A nanobody variant series against glutathione S-transferase

Target, glutathione S-transferase from Actinomycetes: MILHICPRDAWDPSAASYEGDTLATEGFIHCSPPDWVHVPATARFRGRTDLLVLEIDPALVDVPVVWEDGVPPSPDGRQFPHIYGPLPVSAVMTVSPYPPREDGSFPPLG

Starting nanobody, numbered sequentially along the chain: EVQLVESGGGVVQPGGSLRLSCAASGFTSSLSRMFWYRQAAGIERELIASIFDNGYTNYVDSVKGRFTISRDNSENTMYLQMNSLRAEDTGLYYCAREVIYRRGGQLYSSPDNDYWGQGTLVTVSS

Backbone model:
């Protein structure tokens, strides 16, 4: 499983595919492993109360999924999965709210 | 020895077309991502198009609909078909290759395997 964070208003479960806001501007959809998702969540979305976590089965994604350096690169060389194309909604197994803690940081999920 | 050699550059009028080639040799891995970059004088090198070995492509907005990237894996050659050329397309065009490997059904980038050609010059002027 790989995870993607998006605002709830960006997610349409009735659509055929999901693109997010980075596919057009960066060329891929940002994802994280479950045990590390809280780090980019806190860095990019501190305090946001409108986020969802999409749990994605990469075996069901029909475009390239490439593990590579994050943006920015992790100091320990940790790689992140990037989806290079529209994400099929059928590859999303679970959608859950992802609320921050009181200090605005996000809790680990794995 | 690993090499990337670009060809097909030249002088063309605005509205014209060119087809660039990038011949790859000496690579032992079949999995790759390949790229075209361009560099105008005084500007940083800019990515313009990319292609995976399975044919998936991506383009920046400034070339969408005018340029087509393709590859022939049997010839180890990548192409860039450039149509409706404009003066701002003038520059050195580089091909680049990143080796990608498969592990456990997933794709991984190898950070030490970025290879570059020497570039081919495209000039769009009347």
């Amino acid at each position: 499983m790989i995870l993607h964070i998006c605002p709830r208003d960006a997610w349409d479960p009735s659509a055929a595919s999901y693109e997010g806001d980075t596919l057009a501007t960066e060329g891929f959809i940002h994802c994280s492993p479950p045990d590390w998702v809280h780090v980019p969540a806190t860095a990019r979305f501190r305090g946001r109360t409108d986020l969802l976590v999409l749990e994605i089965d990469p075996a069901l994604v029909d475009v390239p999924v490439v593990w590579e350096d994050g943006v920015p690169p992790s100091p320990d060389g940790r790689q992140f999965p990037h989806i290079y194309g529209p994400l099929p909604v059928s590859a999303v197994m679970t959608v859950s709210p992802y609320p921050p803690r009181e200090d605005g940081s996000f809790p680990p999920l794995g | 020895e690993v090499q990337l050699v670009e060809s097909g550059g030249g002088v063309v009028q605005p509205g014209g077309s060119l087809r660039l080639s990038c011949a790859a040799s000496g690579f032992t891995s079949s999995l790759s991502r390949m790229f075209w970059y361009r560099q105008a004088a005084g500007i940083e090198r800019e990515l313009i198009a990319s292609i995976f070995d399975n044919g998936y492509t991506n383009y920046v907005d400034s070339v969408k609909g005018r340029f087509t990237i393709s590859r022939d894996n049997s010839e180890n050659t990548m192409y860039l078909q450039m149509n409706s050329l404009r003066a701002e397309d003038t520059g050195l065009y580089y091909c680049a290759r990143e080796v990608i490997y498969r592990r456990g059904g997933q794709l991984y980038s190898s950070p030490d395997n970025d290879y570059w050609g020497q570039g081919t010059l495209v000039t769009v002027s009347s």

All structures and all changes in binding described here are computed, and none has been checked by experiment.

Round 1. The binder takes two CDR2 swaps, F52T and D53F, and predicted affinity rises. F52 lay against the target's P64, V66 and Y84, while D53 had no steady partner. In a shifted pose, T52 keeps Y84, F53 covers P64 and Y84, and binder N54 gains a hydrogen bond to the backbone of target G27. An aromatic ring may suit this nonpolar patch better from position 53, though neither swap can be credited alone. Both enter the parent sequence.

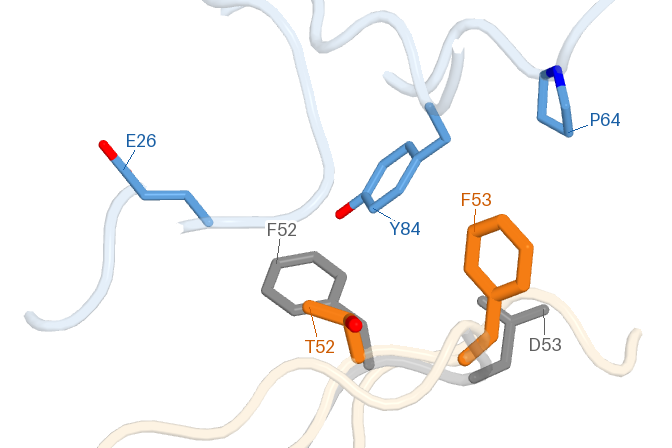
F52T and D53F by target E26, P64 and Y84, with the old binder laid onto the new pose, old side chains gray, new ones orange and target residues blue. Only one of the repeated predictions is pictured each time, with dashes for its possible hydrogen bonds; a bond that most other predictions lack is treated as absent in the text.

Round 2. With N54M in CDR2, predicted affinity falls sharply. Methionine cannot replace the amide's hydrogen bond to the backbone of target G27 and finds no steady contact of its own. Binder L31 and F53 also lose target P64, suggesting that the asparagine helps seat the surrounding loops. N54 stays.

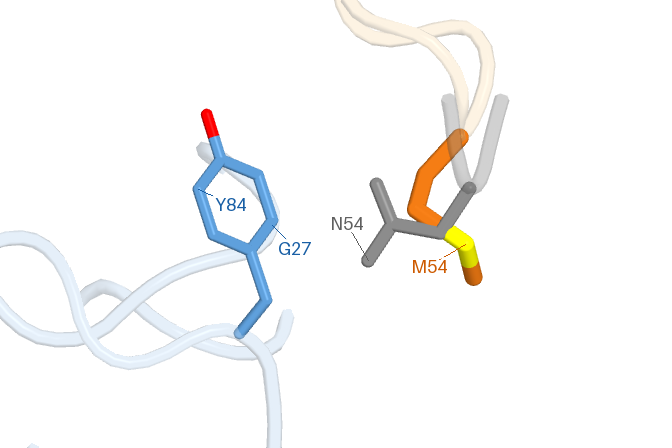
N54M with target G27 and Y84.

Round 3. Y108Q, in CDR3, is inferior by the score. Glutamine still rests on target W67, and both it and binder S109 gain hydrogen bonds to target Q79. These contacts do not explain the decline, and the swap is dropped.

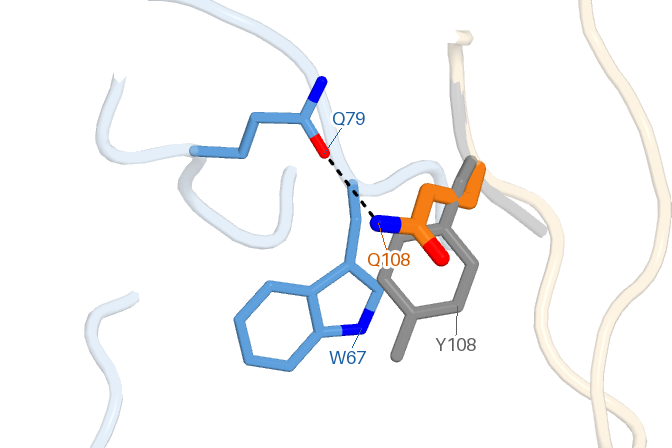
Y108Q beside target W67 and Q79.

Round 4. Pairing L31Y in CDR1 with Y108E in CDR3 makes predicted affinity fall steeply. In the parent sequence, L31 touches target P64 and Y108 touches target W67. The variant cannot be placed reliably, so its contacts are unknown and the blame cannot be divided. Neither swap is kept.

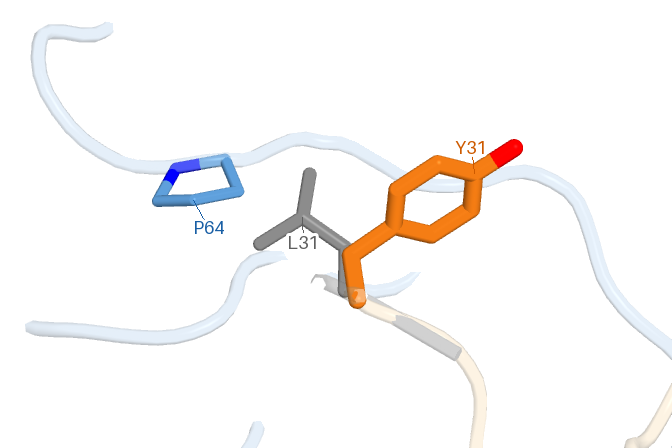
L31Y near target P64, with the variant laid onto the earlier pose.

Round 5. The CDR1 swap R33I is superior by the score. Arginine formed a salt bridge with target E68 and a hydrogen bond to the backbone of D69; isoleucine instead leans on target Y84. The pose moves, bringing binder F35 onto Y84 and framework L47 onto target E26, while binder T52 trades Y84 for P64. Nonpolar packing around the tyrosine ring appears to outweigh the lost charge pair. I33 joins the parent sequence.

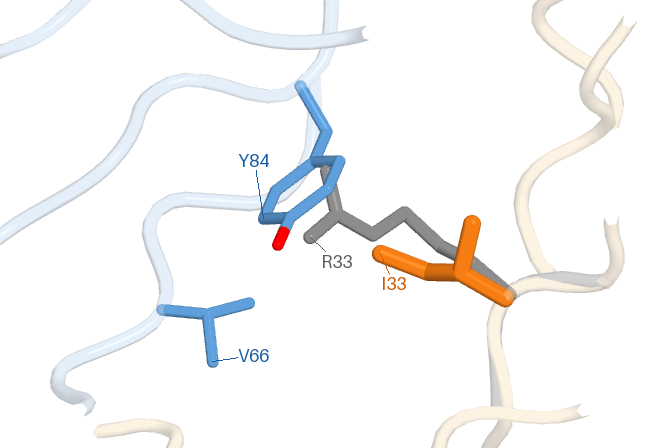
R33I with target V66 and Y84, the old binder laid onto the new pose.

Round 6. Y56V in CDR2 leaves predicted affinity about level. Tyrosine spans the target's V63, G85 and P86, whereas valine reaches only V63, so the wider coverage seems to add little. The parent sequence keeps Y56.

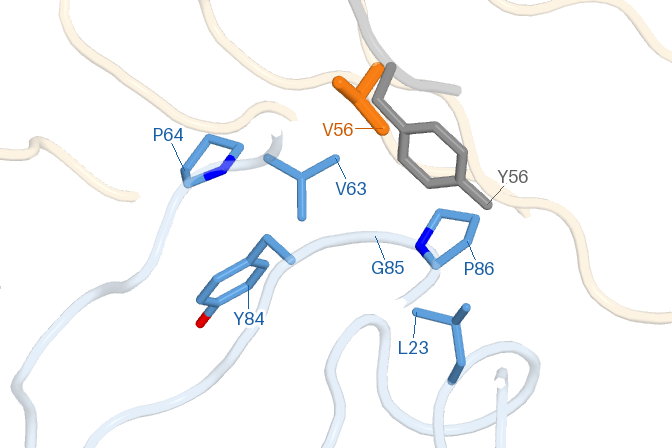
Y56V among target residues including V63, G85 and P86.

Round 7. N58M, also in CDR2, is comparable to the parent sequence by the score. Hydrogen bonds to the backbone of target L23 and A24 give way to packing against A24 and G27, plausibly an even exchange. N58 remains.

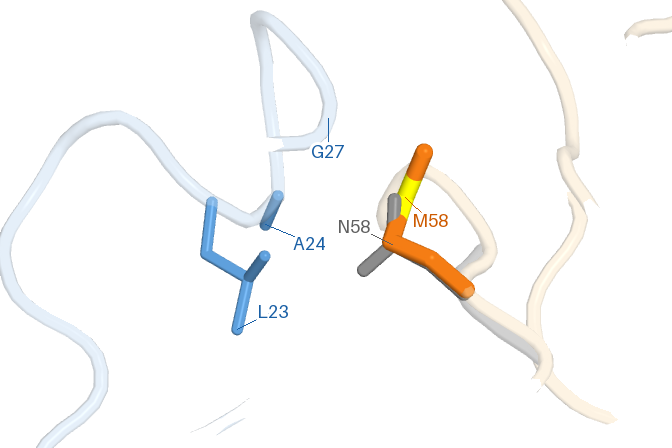
N58M next to target L23, A24 and G27.

Round 8. After P111A in CDR3, predicted affinity is essentially unchanged. Proline sits against target D69, which alanine only grazes, implying that this contact is minor. The swap is not carried forward.

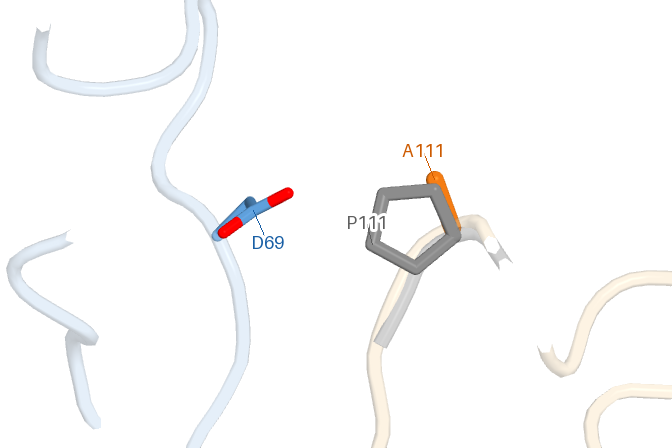
P111A and target D69.

Round 9. The CDR3 swap I100F roughly ties by the score. Either side chain meets target V66, but with the larger ring, binder F35 loses target Y84 and binder N54 loses target P64. The extra bulk seems tolerated without benefit, and I100 stays.

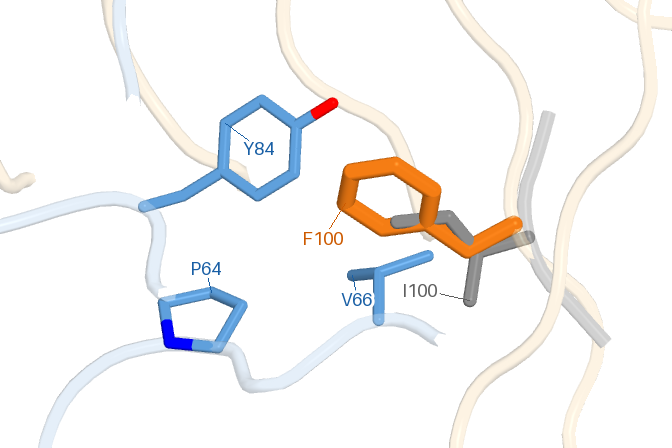
I100F with target P64, V66 and Y84.

Round 10. I33Y in CDR1 and S109Y in CDR3 together are far inferior by the score. Binder I33 lay on target Y84, and the backbone of S109 hydrogen-bonded to target W67 and Q79. No trustworthy pose emerges for the variant, so crowding by the added rings is only a guess. Both are discarded.

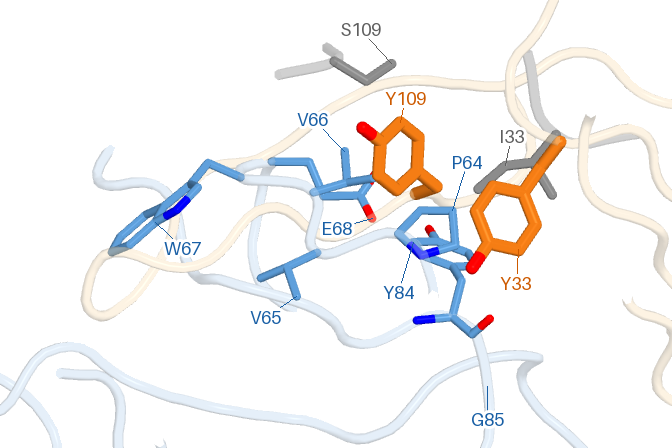
S109Y and I33Y near target V66, W67, E68 and Y84, with the variant laid onto the earlier pose.

Round 11. With I33Y alone, predicted affinity falls by a wide margin. Tyrosine keeps contact with target Y84 and adds hydrogen bonds to it and E68. However, the pose shifts, and binder F35, L47 and T52 lose target Y84, E26 and P64, respectively. The ring probably displaces packing worth more than its new bonds, and this swap could by itself account for round 10. I33 is retained.

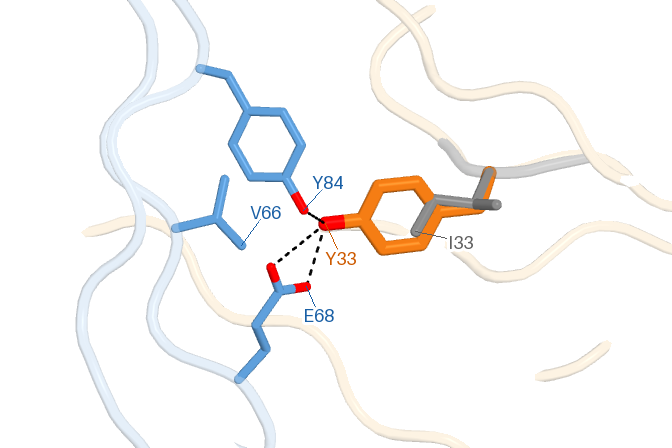
I33Y with target V66, E68 and Y84, the old binder laid onto the new pose.

Round 12. Q106I in CDR3 makes no clear difference to predicted affinity. Both side chains lie against target W67, and a more hydrophobic partner here apparently offers no advantage. Q106 stays.

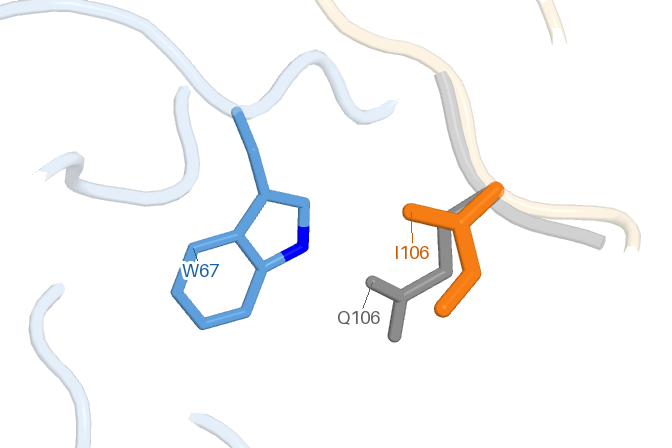
Q106I beside target W67.

Round 13. The binder takes E98K in CDR3, and predicted affinity rises. Glutamate hydrogen-bonded to target Y84 but held a negative charge close to target E68. Lysine forms a salt bridge with E68 and lies along both residues. Turning repulsion into attraction is the likely source of the gain, and K98 enters the parent sequence.

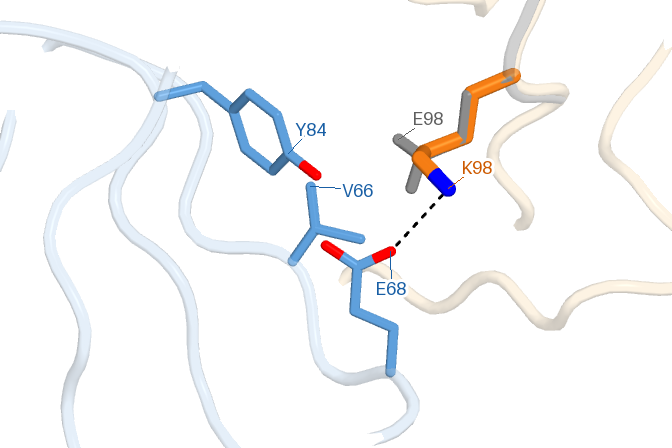
E98K with target V66, E68 and Y84.

Round 14. Y56H in CDR2 is about even by the score. Histidine preserves the contacts with target V63, G85 and P86, so the smaller ring seems an adequate substitute. It is not adopted.

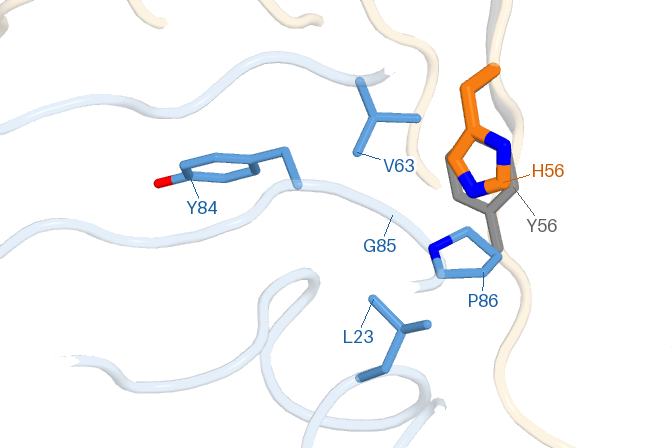
Y56H among target residues including V63, G85 and P86.

Round 15. With S109G in CDR3, predicted affinity holds steady. The hydrogen bonds to target W67 and Q79 use the binder's main chain and survive removal of the side chain, which probably explains the tolerance. S109 remains.

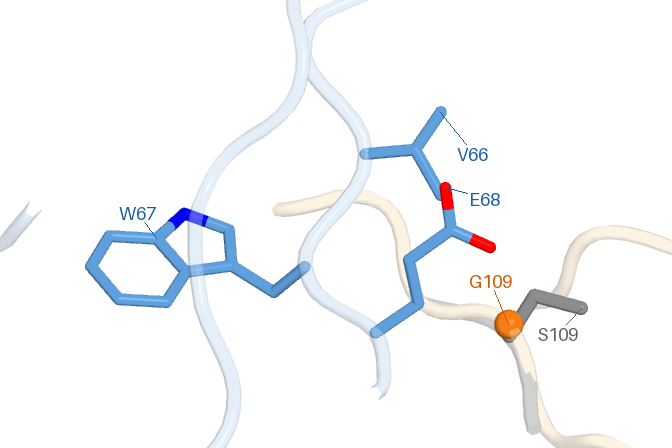
S109G alongside target V66, W67 and E68.

Round 16. The combination of L31I in CDR1 and N58Y in CDR2 is inferior by the score. Binder position 31 has no steady contact before or after. Y58 exchanges hydrogen bonds to the backbone of target L23 and A24 for packing on those residues and P86. Despite some new contacts elsewhere, binder L47 leaves target E26, K98 no longer packs against target E68, and S109 loses its bond to target Q79. The bulky tyrosine may be responsible, but it is not tested alone. Both swaps are dropped.

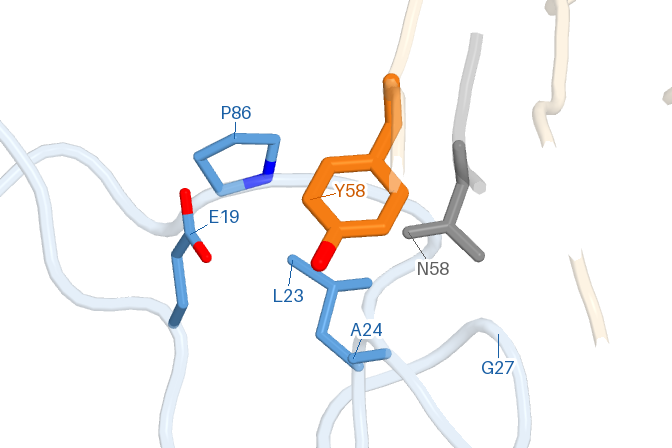
N58Y with target residues including L23, A24 and P86.

Round 17. Y56K in CDR2 leaves predicted affinity much the same. Lysine keeps target V63, gives up G85 and P86, and forms a salt bridge with D62. That pair may only repay the lost packing and the cost of shedding water. Y56 stays.

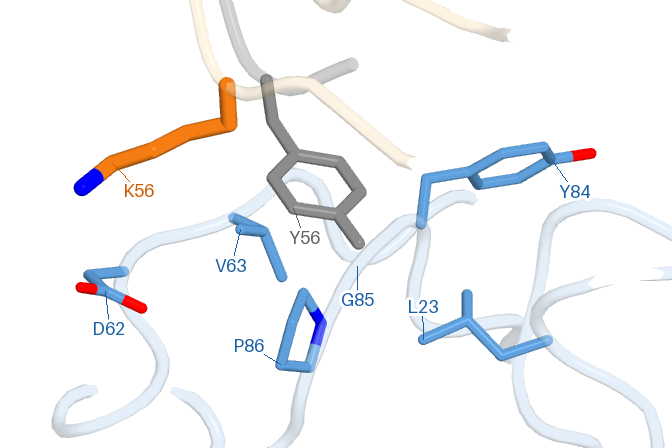
Y56K near target D62, V63, G85 and P86.

Round 18. Y108A in CDR3 is on a par with the parent sequence by the score. Alanine still touches target W67, and binder R103 gains a hydrogen bond to target Q79. The ring looks dispensable in this background, which cautions against attributing round 3 simply to its loss. Y108 is kept.

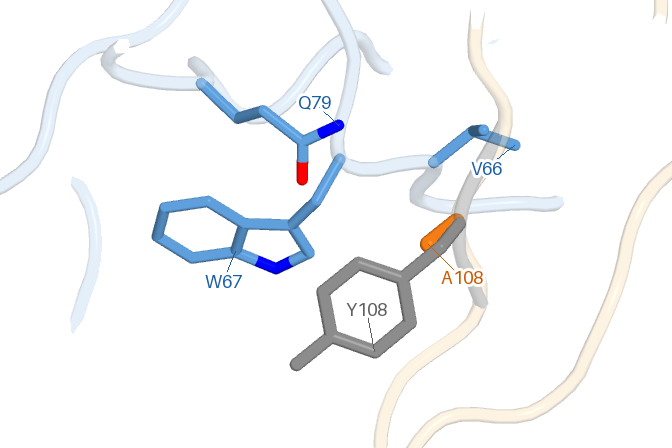
Y108A with target V66, W67 and Q79.

Round 19. On swapping K98Y in CDR3, predicted affinity falls. Tyrosine touches and hydrogen-bonds to target E68, but the salt bridge is gone, and neither it nor binder F35 rests on target Y84. A neutral donor appears to be a poorer partner for E68 than a positive charge here, and K98 stays.

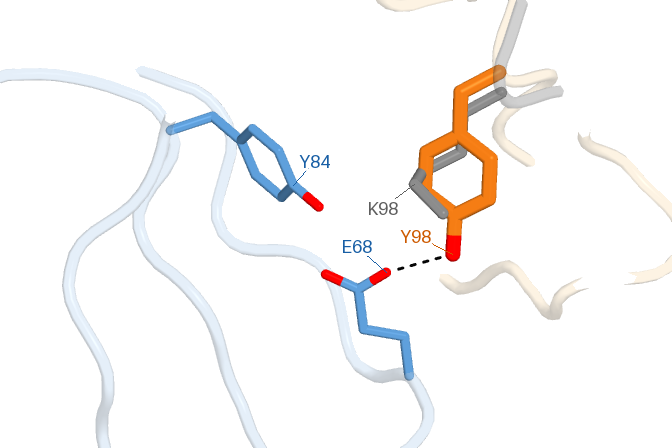
K98Y beside target E68 and Y84.

The best design carries R33I, F52T, D53F and E98K, has a confidently modelled interface, and is far superior to the start by the score: EVQLVESGGGVVQPGGSLRLSCAASGFTSSLSIMFWYRQAAGIERELIASITFNGYTNYVDSVKGRFTISRDNSENTMYLQMNSLRAEDTGLYYCARKVIYRRGGQLYSSPDNDYWGQGTLVTVSS

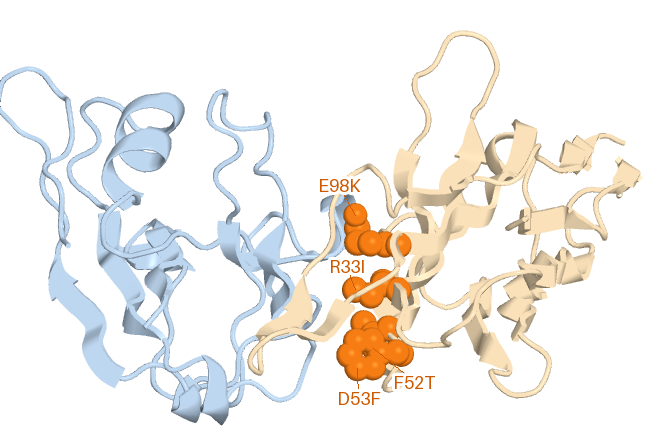
The whole final complex, with the target pale blue, the binder pale orange and side chains that differ from the start as orange spheres.

The predictions favor a binder that covers the target's P64, V66 and Y84 with largely nonpolar side chains and meets E68 with a positive charge. On the binder, that means isoleucine at 33 alongside F35, the T52 and F53 pair, a hydrophobic residue at 100, and lysine at 98. Asparagine is preferred to methionine at 54, where it bonds to the backbone of target D62 in the final pose. Binder L107 and S109 hold the target strand at W67 through main-chain hydrogen bonds.

Binder positions 56, 58, 100, 106, 109 and 111 accept the single swaps tried without a predicted gain, while 108 gives mixed results. The predictions argue against arginine or tyrosine at 33, glutamate or tyrosine at 98, and the pairs L31Y with Y108E and L31I with N58Y. An added hydrogen bond or salt bridge does not by itself raise predicted affinity, particularly when the packing around target P64 and Y84 is disturbed.